Engineer: The site on this target, a tautomerase cis-CaaD-like domain-containing protein from leotiomyceta, mixes oily side chains and exposed glycines with acids and bases. How does an 80-residue minibinder cover the greasy parts without stranding a charge?

The target is MPTWSFVLPAGTLSREEKDAIAPKITQIYTDGGLPAFYVHIFFDEYPVGSYYNSGRTPAKSALLTISHVARHFASEKESLAFHEMVDPILRPLFEPKGITWEYNVLLPSQDNWRIDGTVPPTTDNPTVLRQWAERNAAVPA

The starting binder is MRRNLTFEEILEIFRKRLSPEEFERFRRIYEAYLSFFPGIESAAELLGIDATDLLKRRAYNILVNYLGPEGEEVYREVFE

Predicted starting complex, target first:
């Protein structure tokens, strides 16, 4: 399941900017055949004084963690291709604001993933995955 | 255009329309979908669309995200 967790100072992104970016992020994965509800996007905004960088506050950075359970990078070539998909989504958001943006990708094991207590289907389980995608929700056991 | 198009045919169409640098970026992302996700037929079936339509949809999304309004224009010139 993809989870994108943005950690931002309050006021960095407007509601309109969040509403515009969330479908683009989701589209990466639905164009790959994953259910839309697998995609989670958080905008964790903190007040002045809650974020320190270089030992100081206030600071101007956007931090993002991307957690991919469904697929690991099999090669550097695949990793670089993914980062090229991400760049045109993030750059227009932060570069015009003069904000450094930084992200990393976590690749947790599929064995450690549960939705409603069930092992979720991945692209290795296309029949079950289609049931979940059609419902846009976990299929009860 | 109403005929089915293959992945390679769509690549060739955009090779002719984009600069070499733009095309190489497009190609890497477009090929990444084949690598990260199930085969095009399986993915299209999950989405309830034809494989050609999914190939076009992926191309549209890459062009728009990479080129913005110019990407939408390139797509329309090719497929509309």
């Amino acid at each position: 399941m993809p989870t994108w967790s943005f950690v931002l100072p309050a006021g960095t992104l407007s509601r309109e900017e969040k509403d515009a970016i969330a479908p683009k992020i989701t589209q990466i994965y639905t164009d790959g055949g994953l259910p839309a509800f697998y995609v989670h996007i958080f905008f964790d905004e903190y007040p002045v004084g809650s974020y320190y960088n270089s030992g100081r506050t206030p600071a101007k950075s956007a931090l993002l963690t991307i957690s991919h359970v469904a697929r690991h990078f099999a090669s550097e070539k695949e990793s670089l291709a993914f980062h090229e998909m991400v760049d045109p989504i993030l750059r227009p958001l932060f570069e015009p604001k003069g904000i450094t943006w930084e992200y990393n990708v976590l690749l947790p094991s599929q064995d450690n993933w549960r939705i409603d207590g069930t092992v979720p289907p991945t692209t290795d389980n296309p029949t079950v995955l289609r049931q979940w995608a059609e419902r846009n929700a976990a299929v009860p056991a | 255009m109403r005929r089915n198009l293959t992945f390679e045919e769509i690549l060739e169409i955009f090779r002719k329309r984009l600069s070499p640098e733009e095309f190489e970026r497009f190609r890497r992302i477009y090929e990444a979908y084949l690598s990260f996700f199930p085969g095009i037929e399986s993915a299209a079936e999950l989405l309830g669309i034809d494989a050609t339509d999914l190939l076009k949809r992926r191309a549209y999304n890459i062009l728009v995200n990479y080129l913005g309004p110019e990407g939408e224009e390139v797509y329309r010139e090719v497929f509309e």

Analyst: Structures and binding outcomes here are all in silico predictions, not measurements. Initially, the binder's second helix lies against target Ala81, Phe82, Glu84 and Met85, its third reaches target Gly33 and Leu129, and its fourth gathers polar groups around target Asp31. Each step modifies the best design so far, the parent.

Engineer: Does E45Q enhance binding?

Analyst: No, predicted binding is about the same, so the parent stays. Binder Glu45, in helix 3, only grazes target Arg130, suggesting its charge contributes little, though the variant's pose is uncertain.

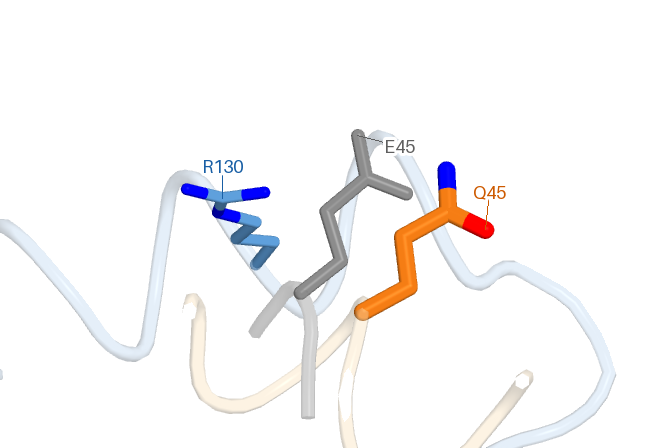
E45Q beside target Arg130, with the old side chain gray, the new one orange and target residues blue. Throughout, dashed lines are the polar contacts of just the one model drawn; some don't hold up in repeat predictions, and the text doesn't count them.

Engineer: Is complex formation favoured or disfavoured by L54I?

Analyst: Disfavoured in the model. Binder Leu54, in helix 4, just brushes target Asp31. Isoleucine branches nearer the backbone and may fit the helix less well, but there is no reliable pose to check.

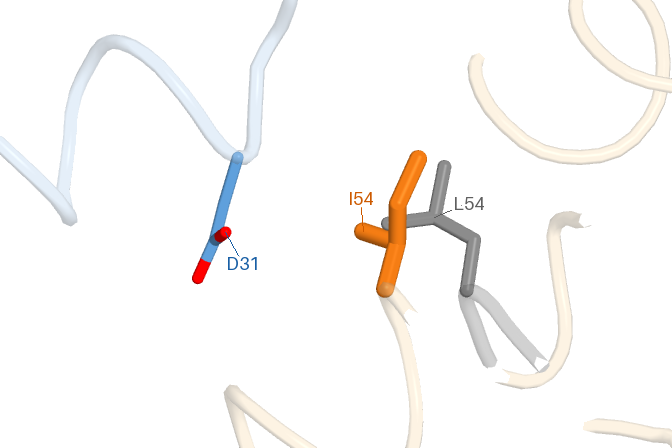
L54I beside target Asp31.

Engineer: How does L46F+N65F look for binding?

Analyst: Poor; predicted binding deteriorates. Binder Leu46, in helix 3, rests on target Gly33 and Leu129, while binder Asn65, in helix 4, skims target Lys24 and Pro88. Either ring might crowd the interface; the pose is unresolved.

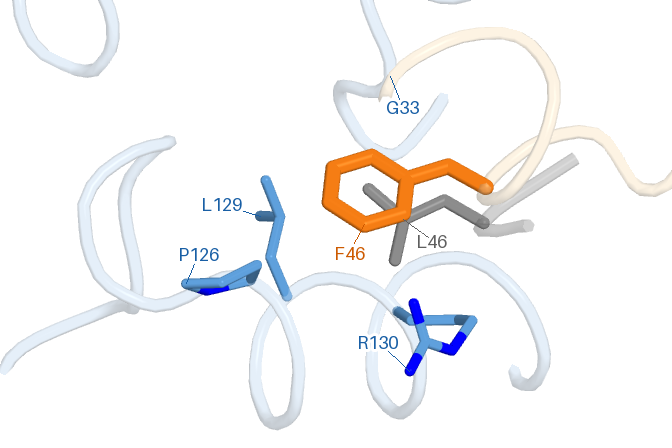
L46F with target Gly33, Pro126, Leu129 and Arg130.

Engineer: Is Y33F+N61H a poorer binder than the parent?

Analyst: No, it is predicted to be better and becomes the parent. Binder Phe33, in helix 2, keeps tyrosine's packing on target Asp31 and Met85. Binder His61, in helix 4, keeps the hydrogen bond to Asp31 and adds packing on target Gln27. Shedding a hydroxyl near methionine could help, as could histidine's broader surface.

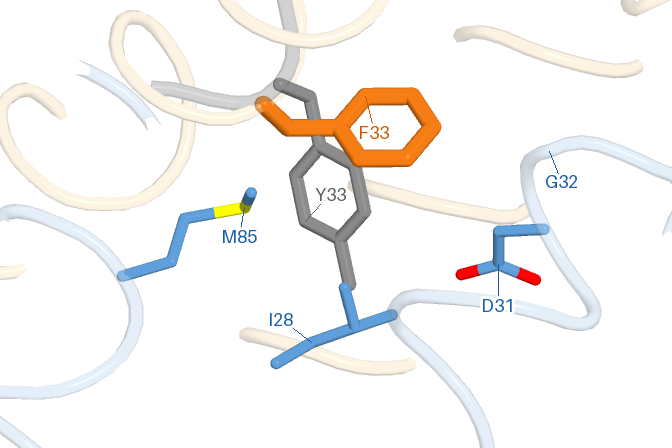
Y33F with target Ile28, Asp31, Gly32 and Met85, the old binder overlaid on the new pose.

Engineer: Say whether I29R+F33L hurts or helps.

Analyst: It hurts predicted binding badly, leaving no trustworthy pose. In helix 2, binder Ile29 covers target Pro88 and binder Phe33 covers target Asp31 and Met85. Adding a charge and removing a ring probably spoils this largely nonpolar patch.

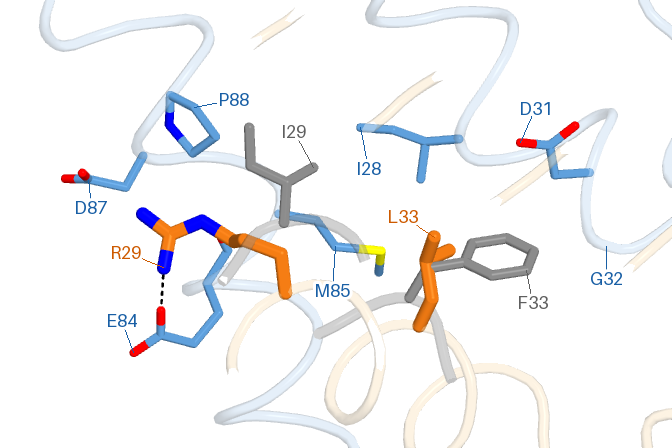
I29R+F33L amid target residues including Asp31, Met85 and Pro88.

Engineer: Does R57Y undermine what the parent does well?

Analyst: Yes, predicted binding falls. Binder Arg57, in helix 4, forms a salt bridge with target Asp31, which neutral tyrosine scarcely reaches. Binder Arg58 loses its own bridge too, so this acid appears to want positive partners.

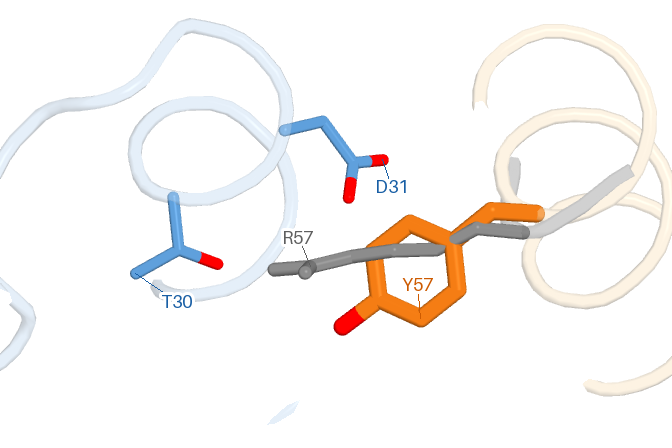
R57Y beside target Thr30 and Asp31.

Engineer: Does A32F+F37Y enhance binding?

Analyst: No, predicted binding drops sharply, with no dependable pose. Binder Ala32, in helix 2, sits against target Glu84, perhaps too closely for a ring. Binder Phe37, in the following loop, lies on target Gly32 and Arg71, where a hydroxyl could also interfere.

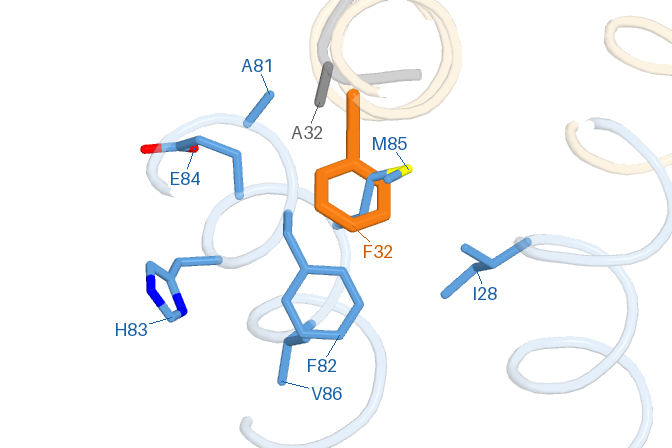
A32F near target Ala81, Glu84 and Met85, the variant overlaid on the earlier pose.

Engineer: Is complex formation favoured by L54M?

Analyst: Favoured in the model, and it carries forward. Like leucine, binder Met54 only brushes target Asp31. Elsewhere, binder Phe33 and Ile40 gain packing on target Gly32, while binder Leu46 loses some. A flexible, unbranched chain may let the interface resettle as isoleucine could not.

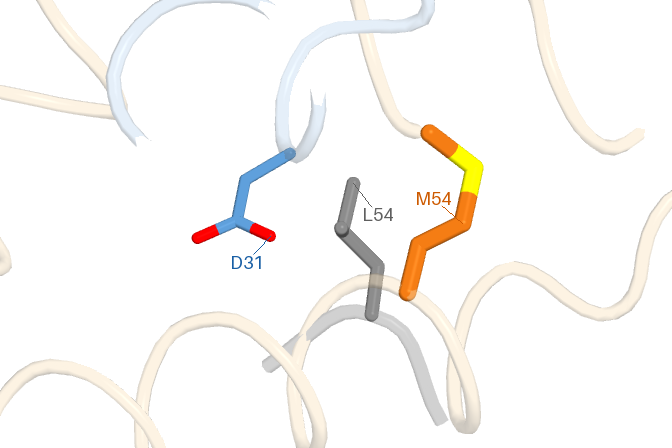
L54M beside target Asp31.

Engineer: How does A43R look?

Analyst: Promising: predicted binding improves, giving a new parent. Binder Ala43, in helix 3, has no steady contact, whereas arginine just reaches target Thr123. So light a touch hardly explains the gain.

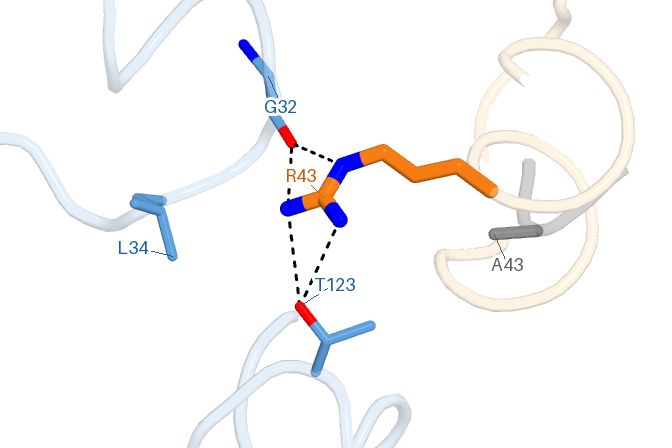
A43R with target Gly32, Leu34 and Thr123.

Engineer: Is G39D+L46A a poorer binder?

Analyst: No, a better one by prediction, and both substitutions stay. Binder Asp39 gives the loop a salt bridge to target Arg71, where glycine had no steady contact. Binder Ala46 trades leucine's contact with target Pro126 for target Thr123 and a backbone hydrogen bond to target Arg130. Charge pairing and closer approach could both contribute.

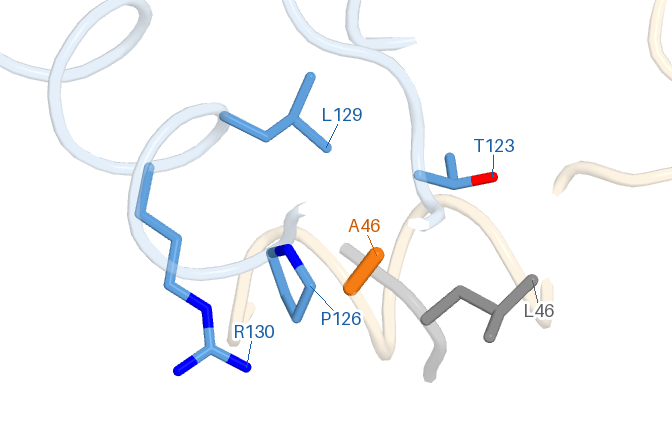
L46A with target Thr123, Pro126, Leu129 and Arg130.

Engineer: Does S35M+F37K+M54R hurt or help?

Analyst: It hurts severely in the model, and no firm pose emerges. Binder Ser35, in helix 2, touches target Lys77; binder Phe37 and Met54 now both cover target Gly32. Charges may be poor covers for glycine, and the new lysine could repel target Arg71.

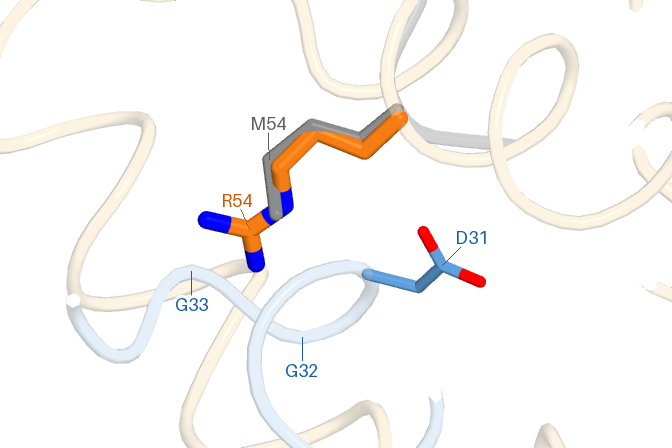
M54R with target Asp31, Gly32 and Gly33, the variant overlaid on the earlier pose.

Engineer: Does R43F+A46Y undermine the parent?

Analyst: Yes, heavily, by prediction. Binder Arg43 now rests on target Gly33 and Thr123, and binder Ala46 also meets Thr123. Two rings may overfill that space, though the variant's placement is unclear.

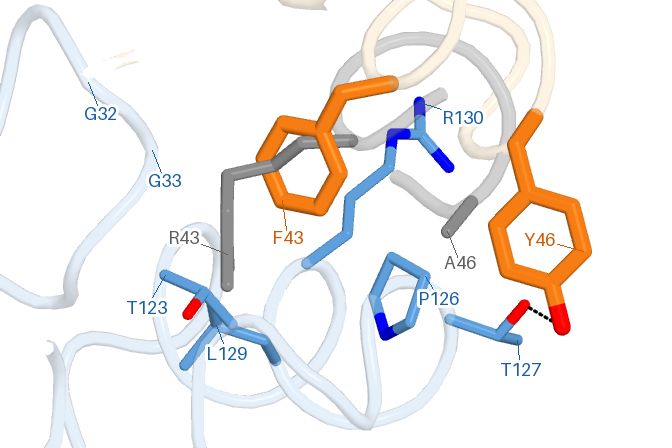
R43F+A46Y amid target residues including Gly33, Thr123 and Arg130.

Engineer: Does R15K+A51Y+L67I enhance binding?

Analyst: Yes, it enhances predicted binding and becomes the parent. Binder position 15, in helix 1, and positions 51 and 67, in helix 4, have no steady target contact before or after, so contacts offer no explanation.

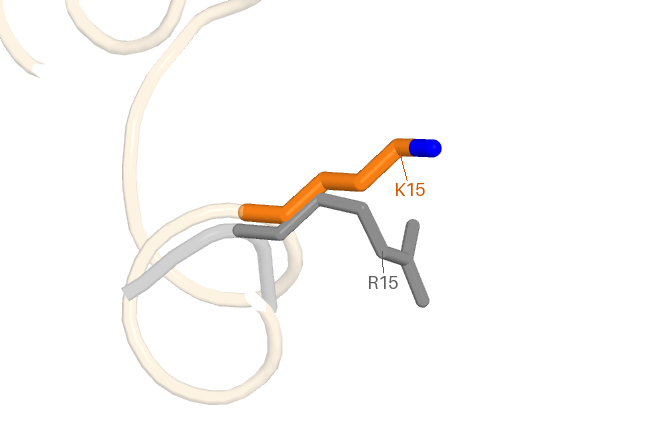
R15K, with no target residue close enough to draw.

Engineer: Is complex formation favoured by A32K+A46S?

Analyst: Strongly disfavoured in the model, with no credible pose. Binder Ala32 nestles against target Ala81, and binder Ala46 against target Thr123. Lysine may be too long, or serine too polar, for these close contacts.

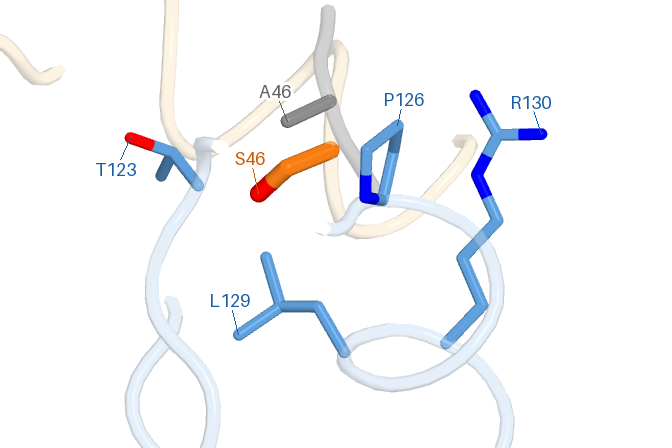
A46S with target Thr123, Pro126, Leu129 and Arg130, the variant overlaid on the earlier pose.

Engineer: How does R28Y+L47F+Y66H look?

Analyst: Very poor; predicted binding deteriorates greatly. In helix 2, binder Tyr28 replaces arginine's salt bridge to target Glu84 with mere packing. In helix 4, binder His66 keeps target Pro88 but loses Lys24 and Ile89. These losses may outweigh the reach of binder Phe47, in helix 3, which adds target Pro126 and Arg130 to leucine's Gly33 and Leu129.

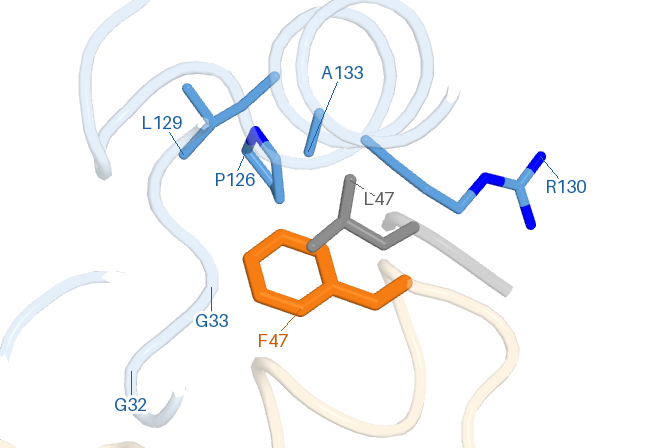
L47F amid target residues including Gly33, Pro126, Leu129 and Arg130.

Engineer: Is R58K a poorer binder?

Analyst: Yes, poorer by prediction, although binder Lys58, in helix 4, keeps arginine's packing and salt bridge with target Asp31. Binder Phe36 slips off target Tyr29 and His68, so arginine's broad, flat tip may help set the pose.

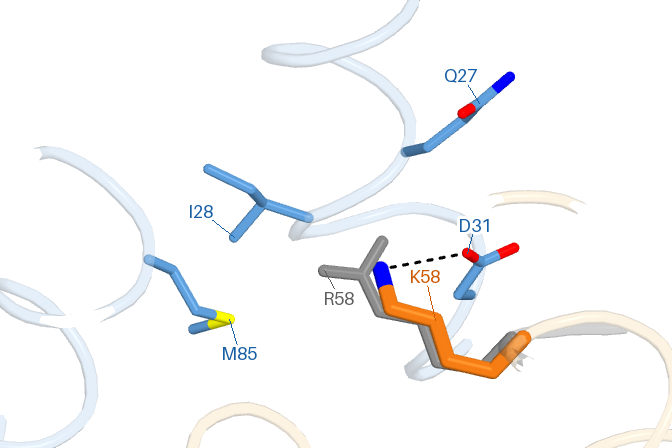
R58K with target Gln27, Ile28, Asp31 and Met85.

Engineer: Say whether F37M+A46E hurts or helps.

Analyst: It hurts predicted binding greatly. Binder Met37 keeps target Gly32 and Arg71 but loses phenylalanine's contact with Tyr29. Binder Glu46 touches target Pro126, giving up Thr123 and the backbone bond to Arg130 without forming a salt bridge. Either loss could matter.

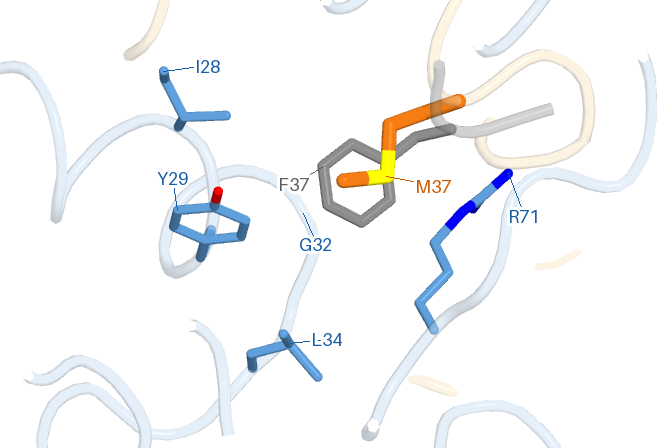
F37M with target Ile28, Tyr29, Gly32, Leu34 and Arg71.

Engineer: Does I29N+A32V+R57E undermine the parent?

Analyst: Yes, drastically in the model, and the pose becomes uncertain. The binder loses a hydrocarbon partner for target Pro88, adds bulk against target Ala81, and turns a salt bridge with target Asp31 into likely repulsion. The blame cannot be divided.

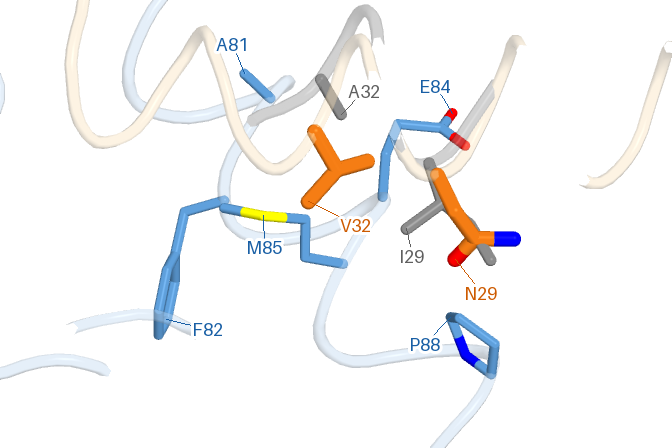
I29N+A32V near target Ala81, Met85 and Pro88, the variant overlaid on the earlier pose.

Engineer: Does F37Y alone enhance binding?

Analyst: No, it reduces predicted binding. Binder Tyr37 gains a hydrogen bond to the backbone of target Ile28, but both it and binder Phe36 lose target Tyr29. The hydroxyl seems to cost more in packing than it earns. The steeper fall with A32F+F37Y hints that A32F also does harm, though the parents differ.

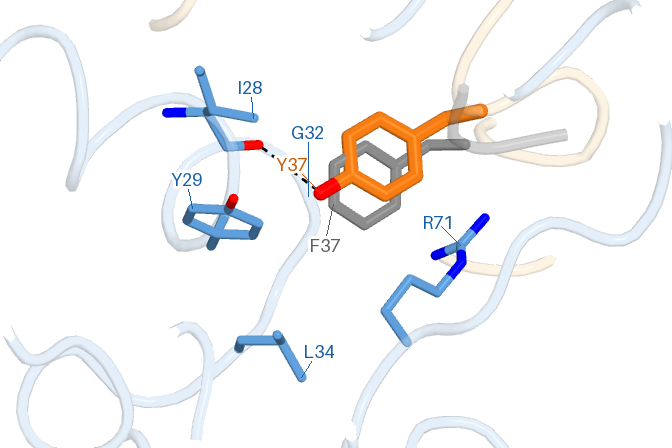
F37Y with target Ile28, Tyr29, Gly32, Leu34 and Arg71.

Engineer: Which design comes out best?

Analyst: The one carrying R15K+Y33F+G39D+A43R+L46A+A51Y+L54M+N61H+L67I. It has a confidently modelled interface and far better predicted binding than the start.

Its sequence is MRRNLTFEEILEIFKKRLSPEEFERFRRIYEAFLSFFPDIESRAEALGIDYTDMLKRRAYHILVNYIGPEGEEVYREVFE

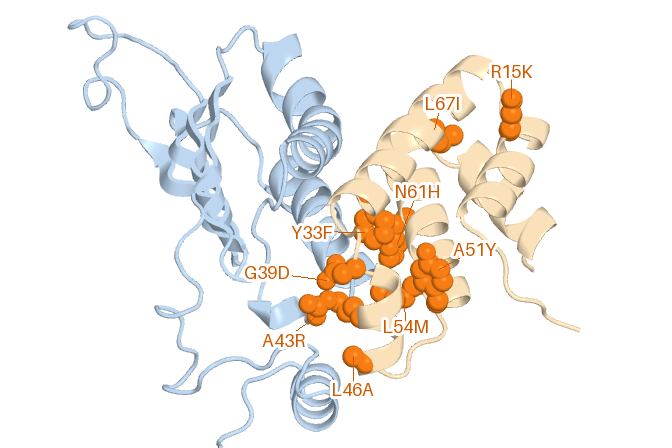
The final complex, with the target pale blue, the binder pale orange and side chains that differ from the start as orange spheres.

Engineer: What does this target want from a binder?

Analyst: The predictions favour an aromatic centre: binder Phe33 on target Met85, Phe37 on target Tyr29 and Gly32, and Phe36, never substituted, reaching target Tyr29, His68, Phe73 and Phe82. Around it, they favour matched polar partners: binder Arg57, Arg58 and His61 for target Asp31, binder Arg28 for target Glu84, and binder Asp39 for target Arg71. Flexible Met54 and long Arg43 suit the binder's edges, while its Ile29 and Tyr66 cover target Pro88.

They disfavour isoleucine at binder position 54, a hydroxyl on ring 37, and replacing the arginines facing target Asp31, even with lysine at 58. Bulk or polarity in place of binder Ala32 and Ala46 also looks best avoided, though that lesson, like those for positions 28, 29, 33, 39, 61 and 66, rests on combined substitutions.